The target was a histidine phosphatase family protein.

Target sequence: MGQTIHFVRHGEVYNPEKILYGLQPGWRLSDRGLEMAHAVAEWSKTLNLGAIHSSPLQRAQETSVPIIANHDLKLTTDSNLIEARNIFEGKKFELGSGVLRHPKSWRYLWNPWRPSWGEPYSELINRMLKGLFAARDAASGKDAICVSHQLPIWILRSAIEGRRLLHDPRKRECSLASVTSFELNTDGMISSVSYSEPAKHLLQK

Starting minibinder: QYSEEYDEEFKERAKELDNDEDLFELAYEFYGDMYYFSQLVSGFLTLLEEKPDMTPEERADEIVDIAEYLANS

A model of the two together, with the target as the first chain:
Amino acid sequence: MGQTIHFVRHGEVYNPEKILYGLQPGWRLSDRGLEMAHAVAEWSKTLNLGAIHSSPLQRAQETSVPIIANHDLKLTTDSNLIEARNIFEGKKFELGSGVLRHPKSWRYLWNPWRPSWGEPYSELINRMLKGLFAARDAASGKDAICVSHQLPIWILRSAIEGRRLLHDPRKRECSLASVTSFELNTDGMISSVSYSEPAKHLLQK
Amino acid sequence: QYSEEYDEEFKERAKELDNDEDLFELAYEFYGDMYYFSQLVSGFLTLLEEKPDMTPEERADEIVDIAEYLANS
Repeated sequence: MGQTIHFVRHGEVYNPEKILYGLQPGWRLSDRGLEMAHAVAEWSKTLNLGAIHSSPLQRAQETSVPIIANHDLKLTTDSNLIEARNIFEGKKFELGSGVLRHPKSWRYLWNPWRPSWGEPYSELINRMLKGLFAARDAASGKDAICVSHQLPIWILRSAIEGRRLLHDPRKRECSLASVTSFELNTDGMISSVSYSEPAKHLLQK
Repeated sequence: QYSEEYDEEFKERAKELDNDEDLFELAYEFYGDMYYFSQLVSGFLTLLEEKPDMTPEERADEIVDIAEYLANS
């Protein structure tokens, strides 16, 4: 029986104005988002969990609360699980200083390994792996849950499965409150990935 | 600036464009300050590879749909 590290995407955020929240603090779950979190918690009752880790963002922390309630564990906050960074965060991006004056150059600026306007996917993959292995080690042979965000989870899965990282976001297999499960072999290496949707009945079309 | 009215304005202007560079310029004007603009670019570049025969209107519709998807994630 191998060890499995389950990555849970946070539940729906209360965002009636459709504001881009990214790494901004203070974004709570909607009522449906909380129902999604409870659906994950019910699903998790059958697991033998040794660790529960979460992104520091409020929406992930709130998704974790019902899950913890079903297990005799403390929540660990792991910054490795945070949403993908935008290099614009906290400062003016240099594109406005020159490169963006010539928008026809944008095609040549896109590079998922060194994007000029976002976190390089190699750095994202590395920190998500660190988060996975930290949860593996903390769980001491039992399963673990990591609550995180859509892009980080999908990019990690894509890297492990050998998929192209350039993709249409609408085609990601990573719905709200979904579970992407990484099975580990006896050497502690990832051997397979599976996907489940405990909150499928709560997803809107 | 992330409303359905804003998306409709983008689509109306995009219909008159006939090349990807101008479409990227318009998308940057409308969506360039969005936190997830790099993901929007990723989706559009993917579509250009998979569906090279889209009309200008179809491309604009896809860009808006990706932007709305990302805003609701």

All structures and changes in binding were predicted by a computer model, and none was measured experimentally.

The first mutant changed binder glutamate 49 to glutamine and tyrosine 69 to glutamate. Glu49 had formed a salt bridge with target Arg164, while Tyr69 had hydrogen-bonded to target Gln150 and rested against Pro169 and Arg170. Predicted binding was essentially unchanged, and the starting design remained the incumbent. The mutant could not be placed reliably, so its contacts offered no explanation.

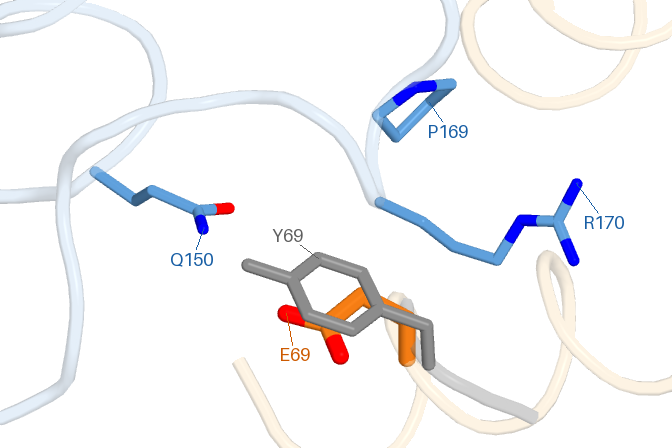
Tyrosine 69 to glutamate, with the old side chain gray, the new one orange, and target Gln150, Pro169 and Arg170 blue. Throughout, dashed lines are the polar contacts of just the one model drawn; only those that persist from model to model count as bonds in the text.

Four mutations came next: tyrosine 28 to lysine, serine 38 to phenylalanine, asparagine 72 to glutamine and serine 73 to glutamine. The first three positions had touched target Leu100, Trp117 and Lys18, respectively, and Ser73's backbone had hydrogen-bonded to target Arg9 and Tyr21. The mutant was predicted to boost binding and became the incumbent. Phe38 nestled among target Asn86, Ile87, Phe88, Tyr121 and Leu151, and Gln73's side chain hydrogen-bonded to target Arg9 and Gln150. Either gain may have helped, whereas Lys28 and Gln72 made little contact.

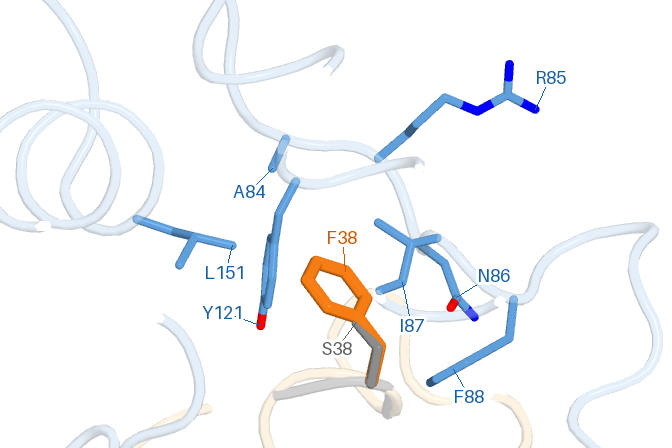
Serine 38 to phenylalanine near target Asn86, Phe88, Tyr121 and Leu151, with the old binder overlaid on the new pose.

Tyrosine 35 to serine was paired with threonine 46 to valine. Tyr35, in a loop, had touched target Gly22 and hydrogen-bonded to the backbone of Ala84; Thr46, in helix 3, had bonded to the backbone of target His167. By the score this mutant was far superior, and both mutations were kept. Ser35 only grazed target Leu20, while Val46 lay against target Leu166 and His167. A nonpolar valine plausibly suited that leucine, although removing the bulky tyrosine may also have mattered.

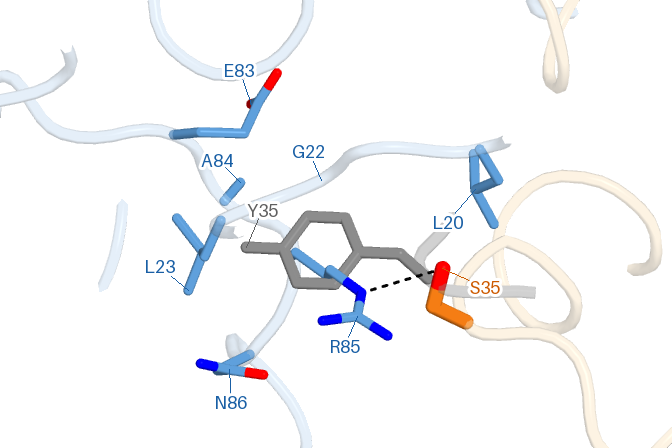
Tyrosine 35 to serine beside target Leu20, Gly22 and Ala84.

Helix 3 then received glycine 43 to leucine, phenylalanine 44 to isoleucine, leucine 45 to tryptophan and leucine 48 to isoleucine. Gly43 had brushed target His167 through Pro169, Leu45 had contacted target Leu166, and Leu48 and, faintly, Phe44 had met target Trp106. The set was predicted to weaken binding greatly and was discarded. No dependable pose emerged, but larger residues at 43 and 45 may have crowded the interface.

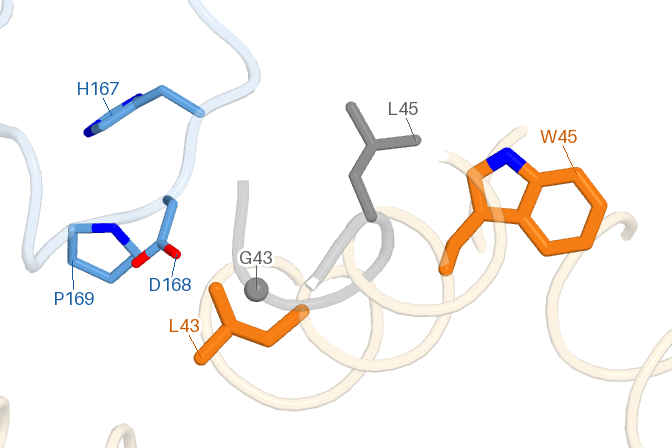
Leucine 45 to tryptophan and glycine 43 to leucine, with target His167, Asp168 and Pro169 and the old binder overlaid on the new pose.

In helix 4, tyrosine 69 to glutamate accompanied leucine 70 to arginine. Both old residues had leaned on target Pro169, with Tyr69 also engaging target Gln150 and Arg170. The mutant scored as far inferior, so the incumbent stood. Its placement was uncertain. Charged residues probably covered the proline poorly, though Glu69 had brought no net penalty in the first mutant.

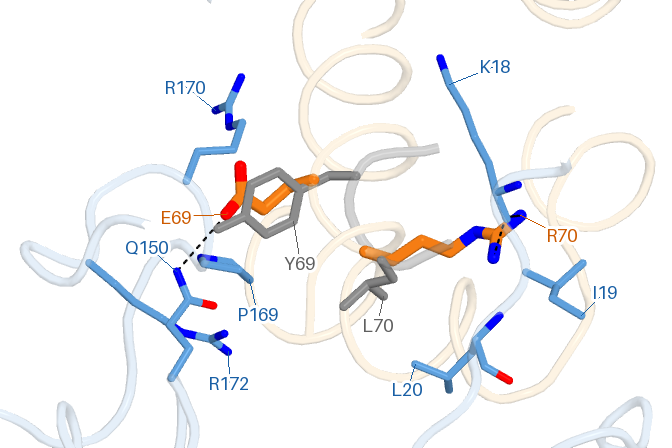
Tyrosine 69 to glutamate and leucine 70 to arginine near target Gln150, Pro169 and Arg170.

Another mutant combined tyrosine 36 to isoleucine with glutamine 39 to glutamate. Tyr36 had touched target Leu20; Gln39 had touched target Leu151 and hydrogen-bonded to Arg172. Predicted to strengthen binding, the pair was carried forward. Glu39 still met Leu151 and now formed salt bridges with target Arg85 and Arg172. Arg85 also contacted binder Ile36 and the backbone of binder Leu70. An acid between two arginines was a likely benefit, though it was not tested alone.

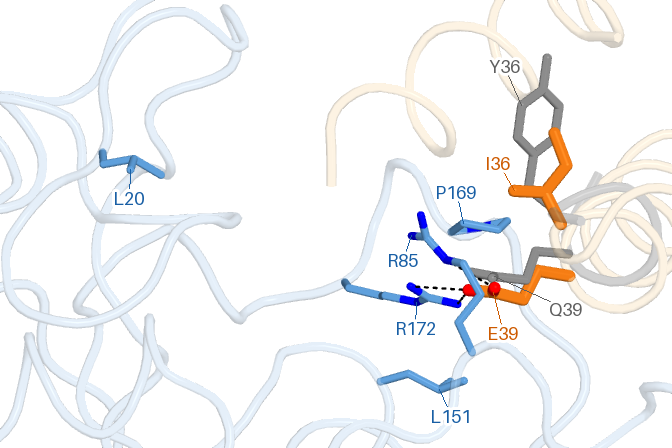
Glutamine 39 to glutamate and tyrosine 36 to isoleucine with target Leu20, Arg85, Leu151 and Arg172.

Phenylalanine 38 to tryptophan and leucine 48 to proline followed. Phe38 by now lay against target Phe88 and Phe93, and Leu48 against target Trp106. These mutations were predicted to diminish binding sharply and were dropped. Trp38 touched target Phe88 and hydrogen-bonded to Asn86, while Pro48 still reached Trp106. Proline may have distorted helix 3, or the larger ring may have fitted poorly; binder Phe24 and Val41 both lost target Phe93.

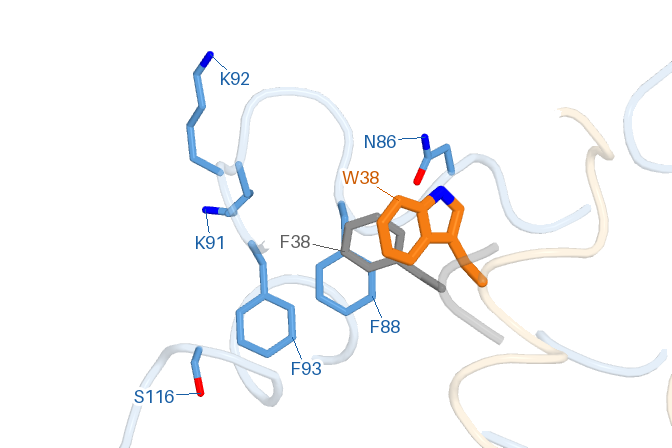
Phenylalanine 38 to tryptophan among target Asn86, Phe88 and Phe93.

Serine 42 to threonine was tried with isoleucine 66 to methionine. Ser42 had hydrogen-bonded to the backbone of target His167, and Ile66 had covered target Pro169 and Arg170. The result was inferior by the score and was not kept. Those contacts all survived, and Thr42 added target Leu166, leaving the decline unexplained.

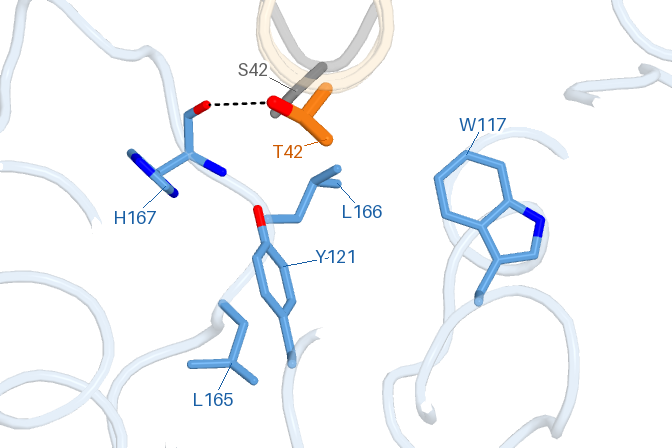
Serine 42 to threonine beside target Leu166 and His167.

The next mutant carried glutamate 21 to methionine and leucine 47 to glycine. Glu21, in helix 2, had touched target Leu100 and paired with Arg101; Leu47 had scarcely reached target Arg170. Predicted binding weakened steeply, and the incumbent stayed. Met21 retained both neighbors without the salt bridge, and Gly47 made no lasting contact. The lost charge pair, or glycine's tendency to loosen helices, could have been responsible.

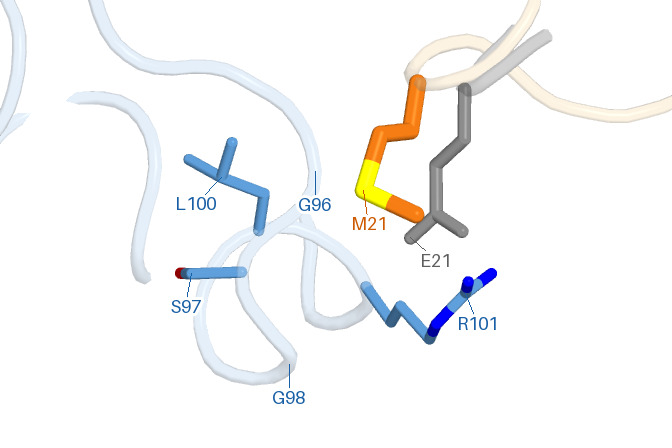
Glutamate 21 to methionine near target Leu100 and Arg101.

Leucine 70 to tryptophan and glutamine 73 to aspartate altered the binder's C-terminal end. Leu70 had engaged target Pro169 and Arg85, and Gln73 had hydrogen-bonded to target Arg9 and Gln150. The mutant was far inferior by the score and was set aside. With no trustworthy pose, crowding by tryptophan and aspartate's shorter reach remained conjectures.

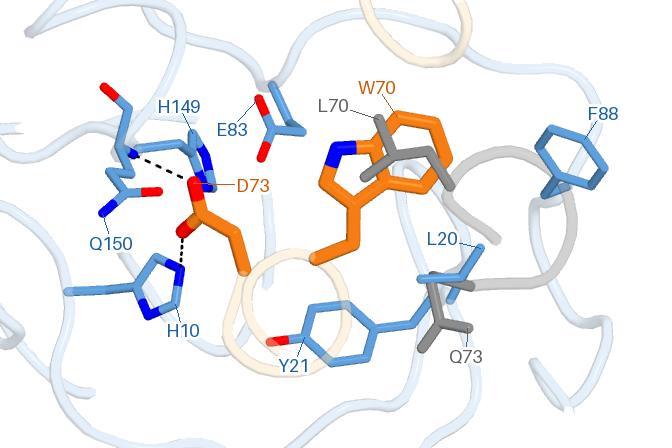
Glutamine 73 to aspartate and leucine 70 to tryptophan near target Leu20, Tyr21 and Gln150, with the old binder overlaid on the new pose.

Leucine 48 to methionine and isoleucine 66 to glutamate replaced one side chain touching target Trp106 and another touching target Pro169 and Arg170. Together they were predicted to diminish binding severely, and neither was retained. The model found no convincing arrangement. Burying a charge against the proline, near target Asp168, may have been costly.

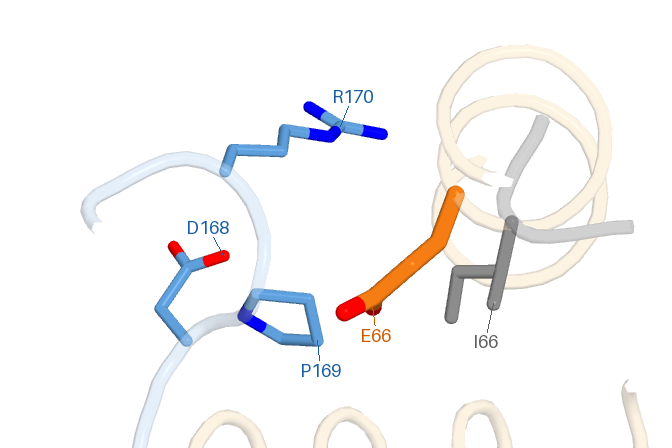
Isoleucine 66 to glutamate with target Asp168, Pro169 and Arg170.

Valine 46 to asparagine came with glutamate 62 to aspartate. Val46 had rested on target Leu166 and His167, and Glu62 had formed a salt bridge with target Arg170. The score placed this mutant far below the incumbent, which was retained. Both new residues kept those partners, but binder Glu39 and Leu70 lost their bonds to target Arg85, as did binder Gln73 to target Gln150. A polar residue at 46 or the shorter acid may have unsettled the wider interface.

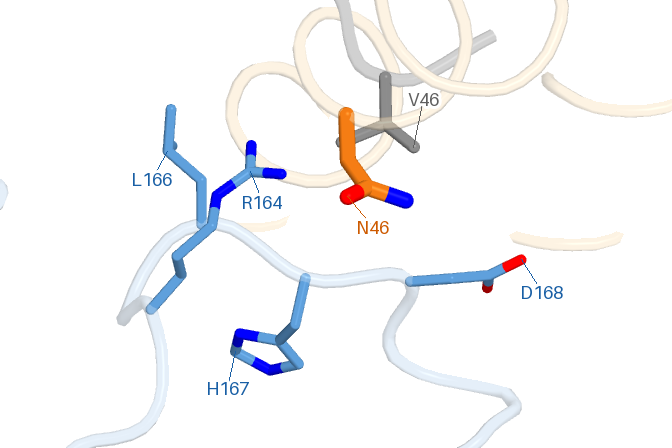
Valine 46 to asparagine beside target Leu166 and His167.

Glycine 32 to alanine, leucine 45 to methionine, valine 46 to aspartate and glutamine 73 to serine were introduced together. Gly32 had lacked a steady partner. On the target, Trp117 and Leu166 had met position 45, Leu166 and His167 position 46, and Arg9 and Gln150 position 73. A large predicted weakening ruled the mutant out. Its pose was unresolved, but aspartate, like threonine and asparagine, plausibly suited Leu166 less than valine did.

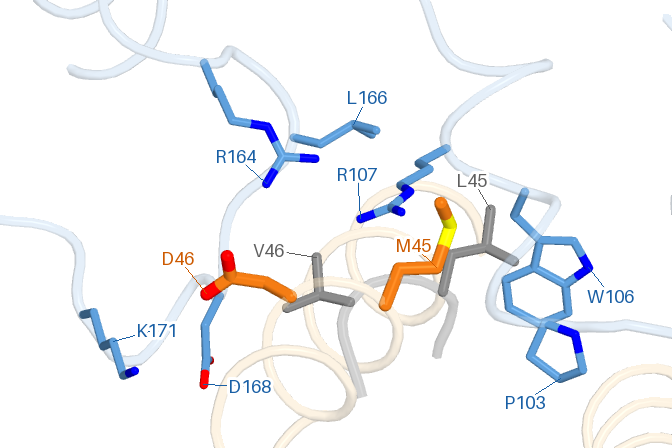
Leucine 45 to methionine and valine 46 to aspartate near target Trp106, Leu166 and Asp168.

Aspartate 65 to glutamine was combined with leucine 70 to tryptophan. Asp65 had formed a salt bridge with target Arg170, while Leu70 had met target Pro169 and Arg85. The pair was predicted to diminish binding greatly and was rejected. Gln65 hydrogen-bonded to Arg170, but Trp70 only skimmed target Gln150 and Arg172. The binder shifted, and its Glu39 lost target Arg85 and Leu151, suggesting that tryptophan did not fit leucine's space.

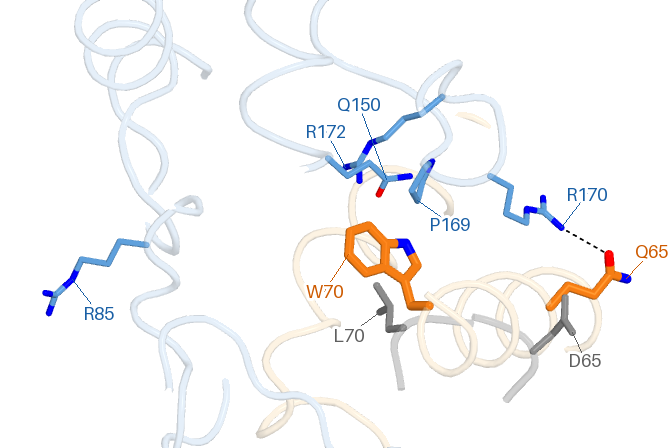
Leucine 70 to tryptophan and aspartate 65 to glutamine with target Arg85, Pro169 and Arg170.

Phenylalanine 24 to valine was also paired with leucine 70 to tryptophan. Phe24 had sat among target Phe93, Leu95 and Leu100, and Leu70 beside target Pro169 and Arg85. Far inferior by the score, the mutant left the incumbent in place. The binder moved, taking Val24 to target Trp106 and Trp70 to target Leu20. Valine probably could not fill the ring's hydrophobic site, although every Trp70 mutant had fared badly.

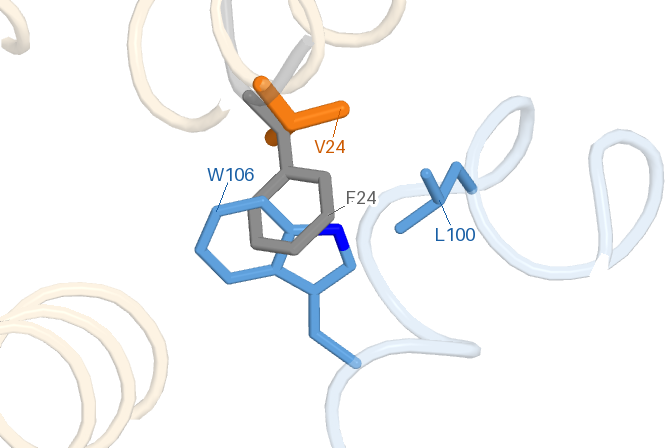
Phenylalanine 24 to valine near target Leu100 and Trp106, with the old binder overlaid on the new pose.

A further mutant joined glutamate 39 to serine, valine 41 to leucine, leucine 45 to aspartate and glutamate 62 to leucine. Glu39 had paired with target Arg85 and Arg172, and Glu62 with target Arg170. Val41 had touched target Phe93 and Trp117, and Leu45 target Trp117 and Leu166. The mutations were predicted to weaken binding drastically and were not adopted. No reliable pose was found; losing salt bridges and putting a charge on a hydrophobic face were both plausible causes.

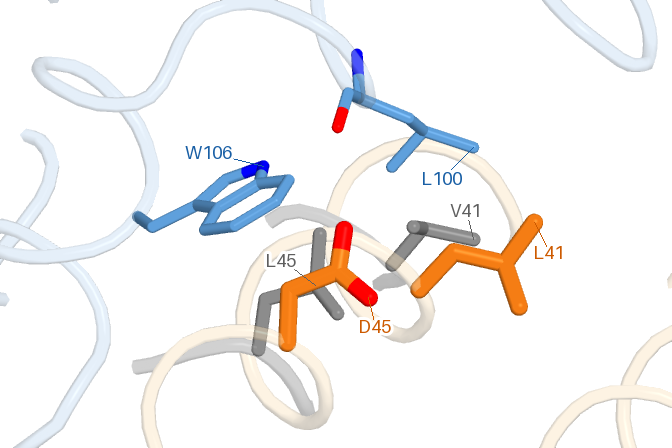
Leucine 45 to aspartate and valine 41 to leucine, with target Leu100 and Trp106 and the old binder overlaid on the new pose.

The best design carried Lys28, Ser35, Ile36, Phe38, Glu39, Val46, Gln72 and Gln73. It was far superior to the start by the score, and its interface was modelled with confidence.

Final sequence: QYSEEYDEEFKERAKELDNDEDLFELAKEFYGDMSIFFELVSGFLVLLEEKPDMTPEERADEIVDIAEYLAQQ

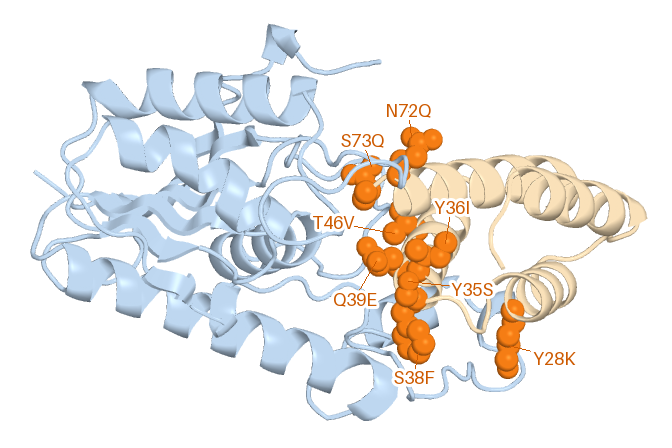
The final complex, with the target pale blue, the binder pale orange, and side chains that differ from the start as orange spheres.

Although no mutation was tested alone, the predictions favored a hydrophobic binder face: Phe24, Phe38 and Val41 around target Phe93, Leu45 and Val46 on target Leu166, and Ile66, Tyr69 and Leu70 over target Pro169. Around it, they favored acids facing arginines, notably Glu39 between target Arg85 and Arg172, with Glu21 at target Arg101 and Glu62 and Asp65 at target Arg170. Binder Ser42 and Gln73 supplied hydrogen bonds. The predictions disfavored mutants with polar or charged residues at binder positions 45, 46 or 66, extra bulk at 38, 43 or 70, or a new proline or glycine within helix 3.